# Substitutions in a minibinder against ferredoxin-dependent glutamate synthase 1

The starting design was a 70-residue minibinder modelled against ferredoxin-dependent glutamate synthase 1 from the Terrabacteria group, possibly a single domain of the enzyme.

Target: MAGERFAVRNSGATAVVEGVGDHGCEYMTGGRVAVLGKTGRNFAAGMSGGVAYVLDVDSDLYRNVNKQMVNIERISSKFDVNELKSMIEEHVACTNSEIGKEILEHFKEYLPKFKKIIPVDYERMLTTILQLEEQGMSSEQAKTEAFYALKGEK

Starting design: MTLEEVKEEAKRRFEDVIPEVSIELKDGKVIIEAEYFMDIYIMRKQLRPLLSKDLALRLETRNRITIRRR

Here is the predicted structure of the unmutated complex.
């Protein structure tokens, strides 16, 4: 279990934890995180990129996030299902996690209890990247331009 | 590549992967809709390289992309 401020300012790493205190994923800019248990308050505060998957057994995660800053979605596409399962499999392989094994053994029952957290600003950045690419910009240039346009740092 | 071929390719790739995706050819456009933005983003990224440059791909909303001939 991670304490306060887990994954603060994560810029690209993948991590799995079995619970987290206050300020989990705060100011995260990239990467993927899975929380296989409870969060504290201010989860994903200021998060601007990346994705978090959170096991929300009690359906109360919404109380710990600012819904103006993030979208909370259910996990349904095979893209997300496969990613989440793979992350948990790696976690079990590395740590012999009891909760990870439980989730994998009963994955069909646990999957609907997971939520996906995506920052609103991240969606806007991705939208801008797509628009720039359609105008002929390379993916690398489009990513750079979209990042600075969203931040207003020109 | 014709718009009918675009529709069929999108169906082949995504109908079994993204629940409730809608892929239709209507009014001279292939219209693709899904519940979640990240699925739309992924579909757009996977489709663009397959399409000739005379086909425009637009993100109409966070839940809809369209493909039409320029």
């Amino acid at each position: 279990m991670a304490g306060e401020r887990f994954a603060v300012r994560n810029s690209g790493a993948t991590a799995v934890v079995e619970g987290v205190g206050d300020h989990g994923c705060e100011y995260m800019t990239g990467g993927r995180v899975a929380v296989l248990g409870k969060t504290g308050r201010n989860f994903a505060a200021g998060m601007s990129g990346g994705v978090a998957y959170v096991l929300d057994v009690d359906s109360d995660l919404y109380r710990n996030v600012n819904k103006q800053m993030v979208n909370i979605e259910r996990i349904s596409s095979k893209f997300d299902v496969n990613e989440l399962k793979s992350m948990i499999e790696e976690h079990v392989a590395c740590t012999n996690s009891e909760i990870g094994k439980e989730i994998l053994e009963h994955f069909k029952e646990y999957l609907p209890k997971f939520k996906k957290i995506i920052p609103v600003d991240y969606e806007r950045m991705l939208t801008t990247i797509l628009q720039l690419e359609e105008q002929g910009m390379s993916s690398e240039q489009a990513k750079t331009e979209a990042f600075y346009a969203l931040k207003g740092e020109k | 590549m014709t718009l009918e071929e675009v529709k069929e390719e999108a169906k082949r790739r995504f109908e079994d992967v993204i629940p409730e995706v809608s892929i239709e050819l209507k009014d001279g456009k292939v219209i693709i809709e899904a519940e979640y933005f990240m699925d739309i983003y992924i579909m757009r990224k996977q489709l663009r390289p397959l399409l000739s440059k005379d086909l425009a791909l637009r993100l109409e909303t966070r839940n809809r992309i369209t493909i039409r001939r320029r």

The binder's first helix and following loop lay against target residues S76 to F79. Its second helix ran along the target helix bearing E123, L126, L130, E133 and E134, while the preceding loop met target E73 and R74. All structures and effects on binding were computed rather than measured.

## Round 1. R44E

Relative to the starting design, R44E was predicted to reduce binding sharply. R44, in the binder's second helix, had packed against target L130 and formed salt bridges with E133 and E134. The variant could not be placed reliably, probably because those glutamates repelled the new acid.

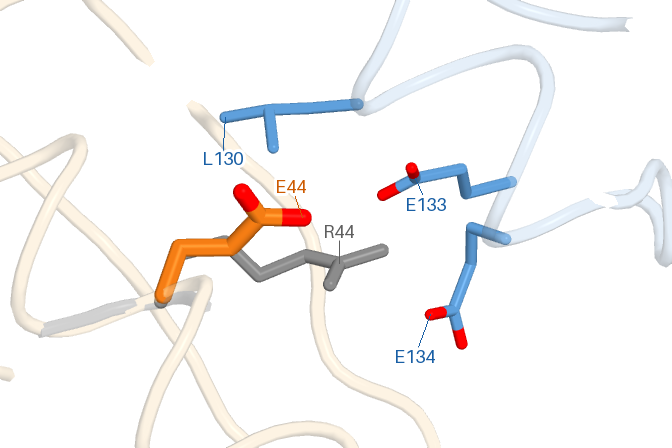
R44E overlaid on the earlier pose near target L130, E133 and E134, with the old side chain gray, the new one orange and target residues blue. These views use one predicted model apiece and draw its polar contacts as dashes; some don't hold up in repeat predictions, and the text doesn't count them.

## Round 2. L59F

In the L59F variant, predicted binding was weaker than in the current lead, still the starting design. Leucine, on the binder's third strand, had contacted target T127, and phenylalanine also reached L130 and Q131. The broader contact did not explain the loss.

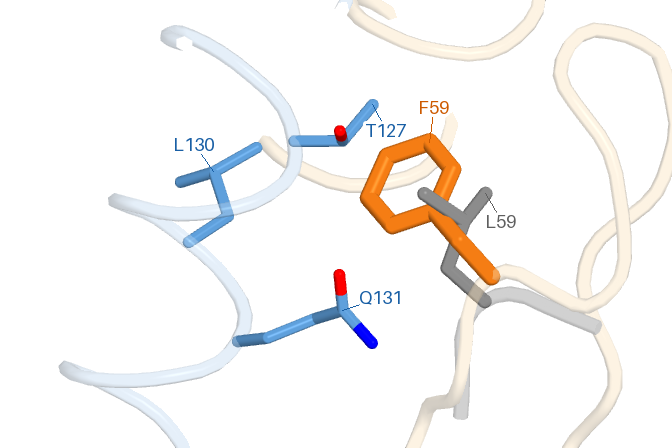
L59F with target T127, L130 and Q131.

## Round 3. Y41W

On its own, Y41W appeared to disfavor modelled binding strongly. The second-helix tyrosine had rested on target L126 and L130. Tryptophan yielded no dependable pose, suggesting that its larger ring fitted this hydrophobic patch poorly.

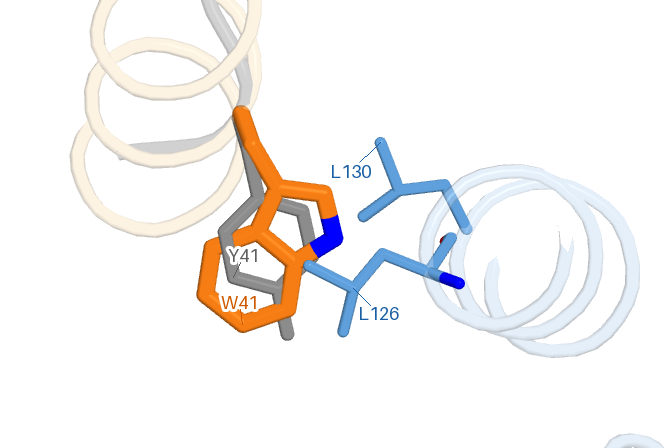
Y41W overlaid on the earlier pose beside target L126 and L130.

## Round 4. V17Y

The predicted outcome of V17Y for target engagement was a large loss. V17, in the first helix, had packed against target K78 and F79 and shared a backbone hydrogen bond with K78. The variant's placement was uncertain, perhaps because a bulky ring obstructed this close approach.

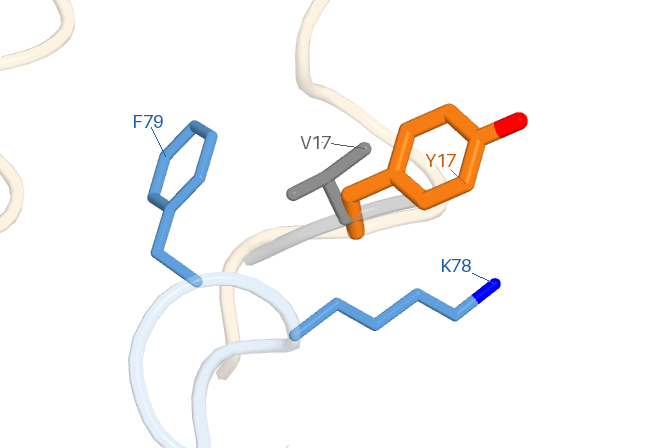
V17Y overlaid on the earlier pose beside target K78 and F79.

## Round 5. I42R

Modelled with the target, the I42R variant was seemingly a stronger binder, and it became the current lead. Arginine kept this second-helix position's packing against target F79 and added a salt bridge with D80. That pairing plausibly outweighed the nearby positive charges of target R32 and K116.

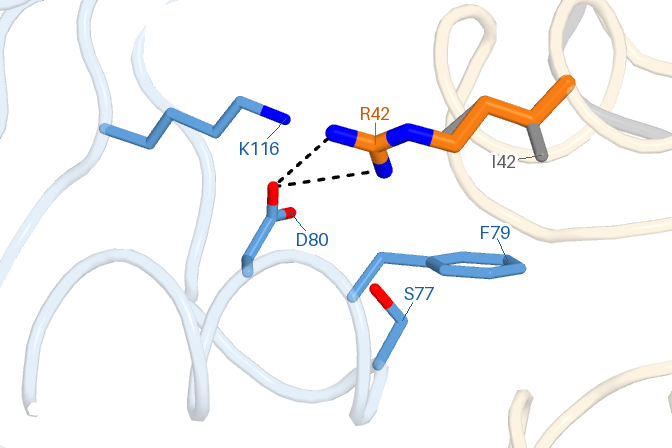
I42R with target S77, F79, D80 and K116.

## Round 6. D39L

D39L was predicted to reduce binding severely relative to the current lead. The second-helix aspartate had hydrogen-bonded to target S77, despite lying near the like-charged D80. Leucine cannot make that side-chain bond, which may be why no reliable complex emerged.

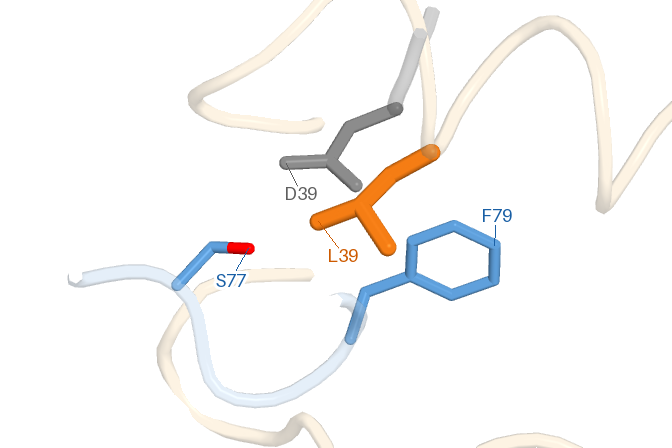
D39L with target S77 and F79.

## Round 7. R42W

With R42W, computed binding was far weaker than in the current lead, and the pose was unresolved. Tryptophan could not reproduce the salt bridge to target D80 and may have been too bulky beside F79.

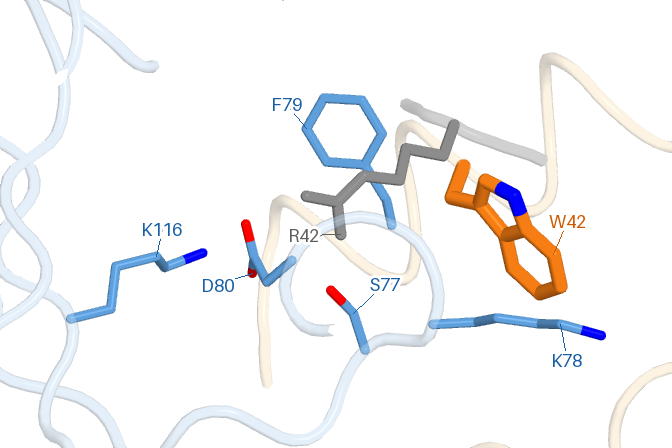
R42W with target S77, K78, F79, D80 and K116.

## Round 8. Y36F

Taken alone, Y36F appeared to favor predicted binding and was carried forward. The loop residue still packed against target E73 and R74, although its hydrogen bond to the R74 backbone disappeared. Elsewhere, binder R48 and R62 gained salt bridges with target E134 and E73, respectively, and binder L57 gained a backbone hydrogen bond to E134. Removing the hydroxyl may have let the interface settle more favorably.

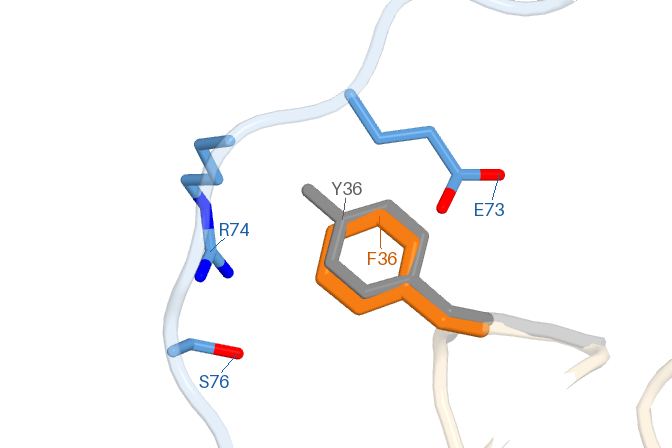
Y36F with target E73, R74 and S76.

## Round 9. R58H

The computed outcome of R58H was essentially no change, and the current lead was retained. The third-strand arginine had made no consistent target contact, and histidine only grazed target E134. Binder L59 gained packing against target L130, without evident benefit.

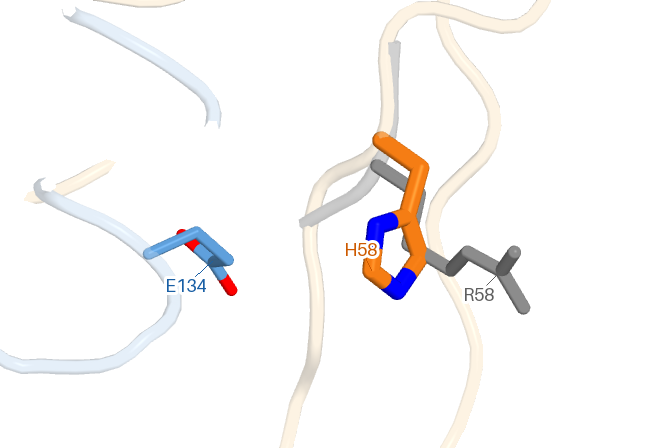
R58H with target E134.

## Round 10. R44H

In the modelled complex, the R44H variant seemed a stronger binder, and it became the current lead. Histidine kept the contact with target L130 and replaced the salt bridge to E134 with packing and a hydrogen bond. Binder K45 gained a hydrogen bond to target S139, while binder R48 now packed against target E133 and bonded to its backbone. Target E134 lost its salt bridges with binder R48 and R70 and its hydrogen bond with binder L57. A compact polar ring may have suited this site better than a long, charged chain.

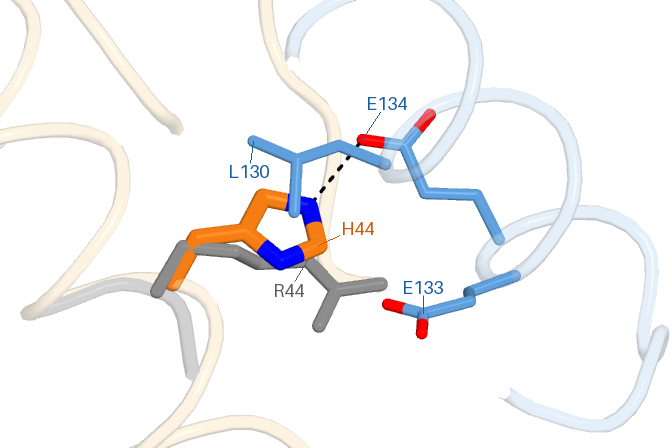
R44H with target L130, E133 and E134.

## Round 11. F37N

F37N reduced predicted binding relative to the current lead. Phenylalanine, early in the second helix, had covered target E123 and L126, whereas asparagine reached only E123. Binder F14 also lost contact with target F79. Diminished hydrophobic packing was the likely cause.

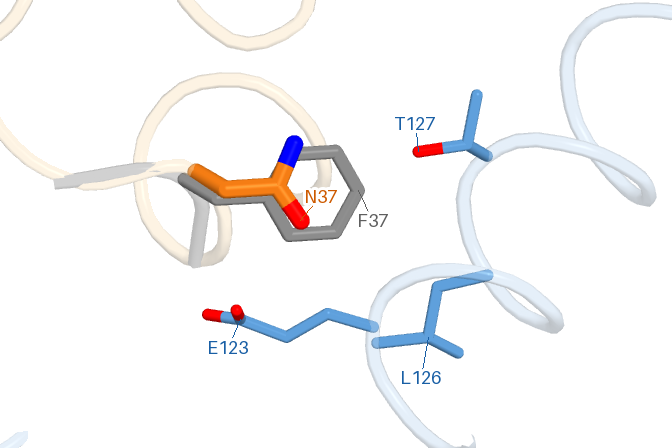
F37N with target E123, L126 and T127.

## Round 12. F36E

In the F36E variant, predicted binding was much weaker than in the current lead. Packing against target E73 and R74 vanished, and the new carboxylate lay near that of E73. Repulsion probably compounded the loss of the ring.

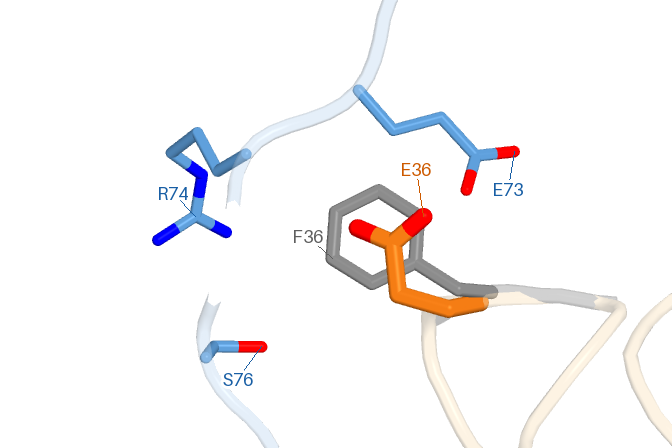
F36E with target E73, R74 and S76.

## Round 13. V17Q

By itself, V17Q appeared neutral for computed binding and was not kept. Glutamine preserved the backbone hydrogen bond with target K78 and the packing against K78 and F79, although binder K45 lost its bond to target S139. A flexible side chain apparently fitted where tyrosine had not.

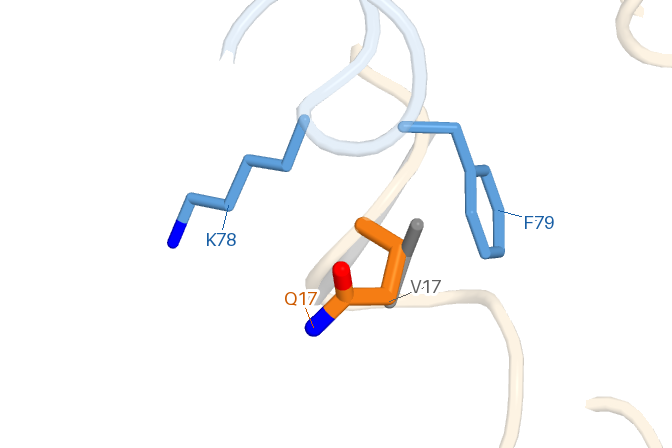
V17Q with target K78 and F79.

## Round 14. K45Y

For target engagement, the predicted outcome of K45Y was a loss. The second-helix lysine had packed against target L130, paired with E133 and hydrogen-bonded to S139. Tyrosine made no lasting contact, suggesting that the site favored a flexible chain with a positive tip.

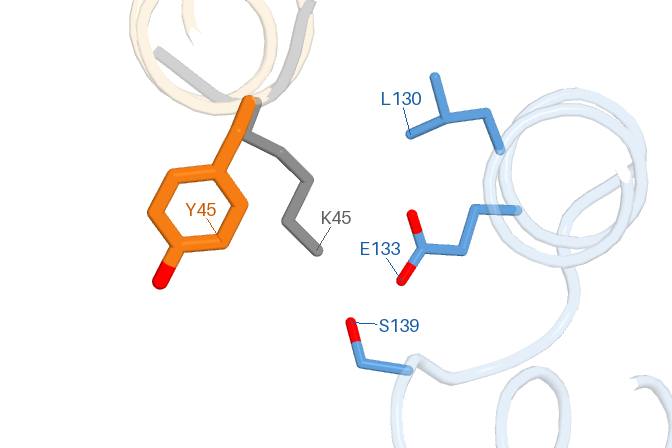
K45Y with target L130, E133 and S139.

## Round 15. E35F

Modelled in complex, the E35F variant was seemingly a weaker binder. The loop glutamate had formed a salt bridge with target R74. Phenylalanine offered no persistent contact in exchange, which probably accounted for the decline.

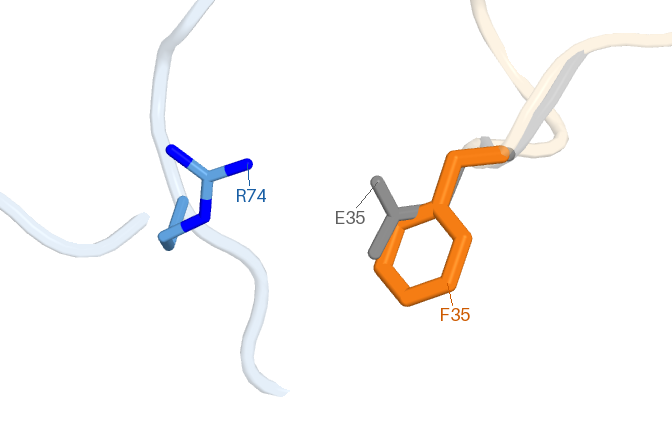
E35F with target R74.

## Round 16. L57N

L57N was predicted to reduce binding greatly and left the pose uncertain. The third-strand leucine had only brushed target E134, so its interface contacts did not explain the result. It may instead have supported the binder's own fold.

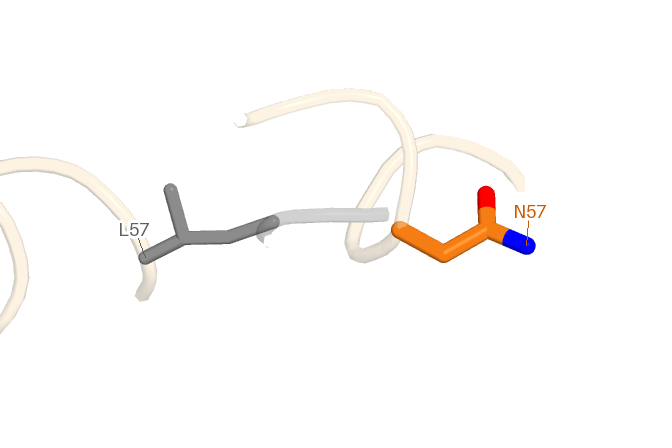
L57N overlaid on the earlier pose, with no target residue close enough to be drawn.

## Round 17. R42I

With R42I, which restored the original residue, predicted binding was far weaker than in the current lead. Isoleucine still packed against target F79 but could not pair with D80, pointing again to the value of that salt bridge.

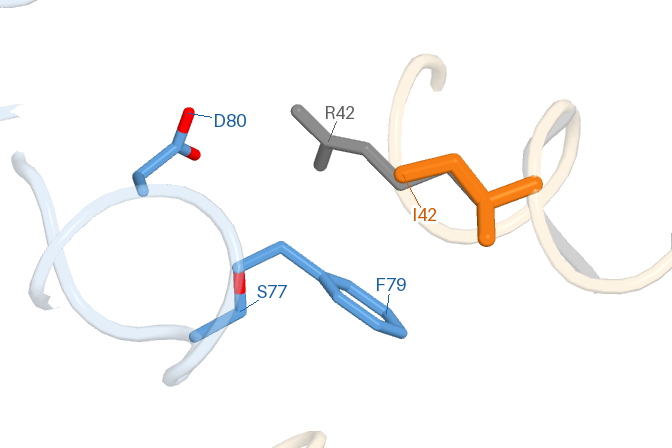
R42I with target S77, F79 and D80.

## Round 18. R42Q

On its own, R42Q appeared to disfavor computed binding, though less than isoleucine had. Glutamine retained the contact with target F79 but lost the salt bridge with D80. Polarity without positive charge was apparently insufficient.

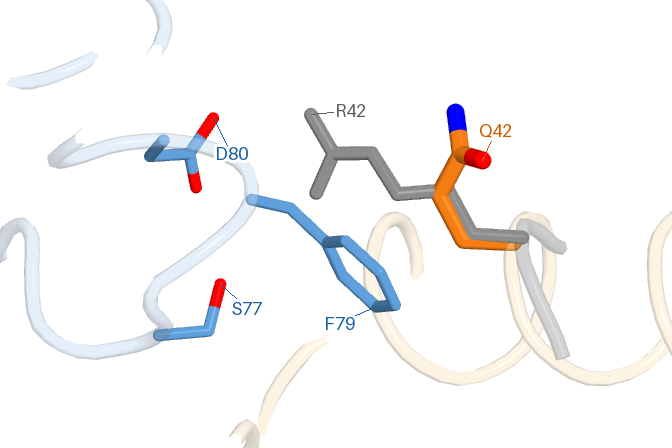
R42Q with target S77, F79 and D80.

The best design overall was the lead from round 10, carrying Y36F, I42R and R44H. Its interface was modelled with confidence, and it was predicted to bind far better than the starting design.

Final design: MTLEEVKEEAKRRFEDVIPEVSIELKDGKVIIEAEFFMDIYRMHKQLRPLLSKDLALRLETRNRITIRRR

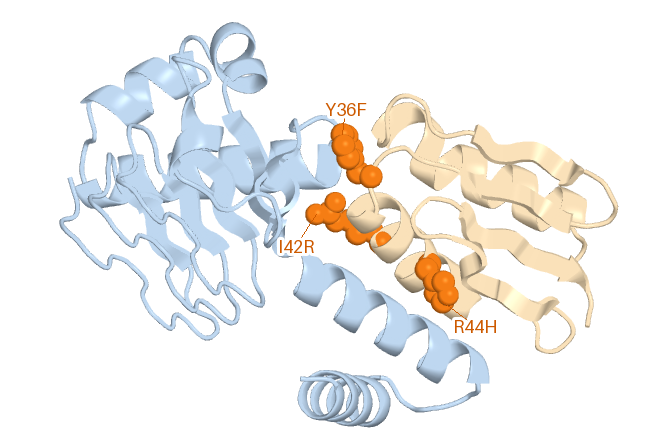
The whole final complex, with the target pale blue, the binder pale orange and side chains differing from the start as orange spheres.

The predictions favored a binder that covered the target's hydrophobic patches and complemented the charges around them. Binder F37 and Y41 supplied aromatic packing against target L126, with Y41 extending to L130. Binder position 42 favored arginine, which both rested on target F79 and paired with D80. Near target E133 and E134, histidine was preferred at binder position 44 and lysine at 45. Along target E73 to S77, the models favored an acid at binder position 35, phenylalanine at 36 and hydrogen-bonding aspartate at 39. Binder position 17 accepted valine or glutamine, both keeping the backbone bond to target K78.

The predictions argued against acids at binder positions 36 and 44, larger rings at 17, 41, 42 and 59, uncharged replacements at 35, 39, 42 and 45, and asparagine in place of hydrophobic F37 or L57.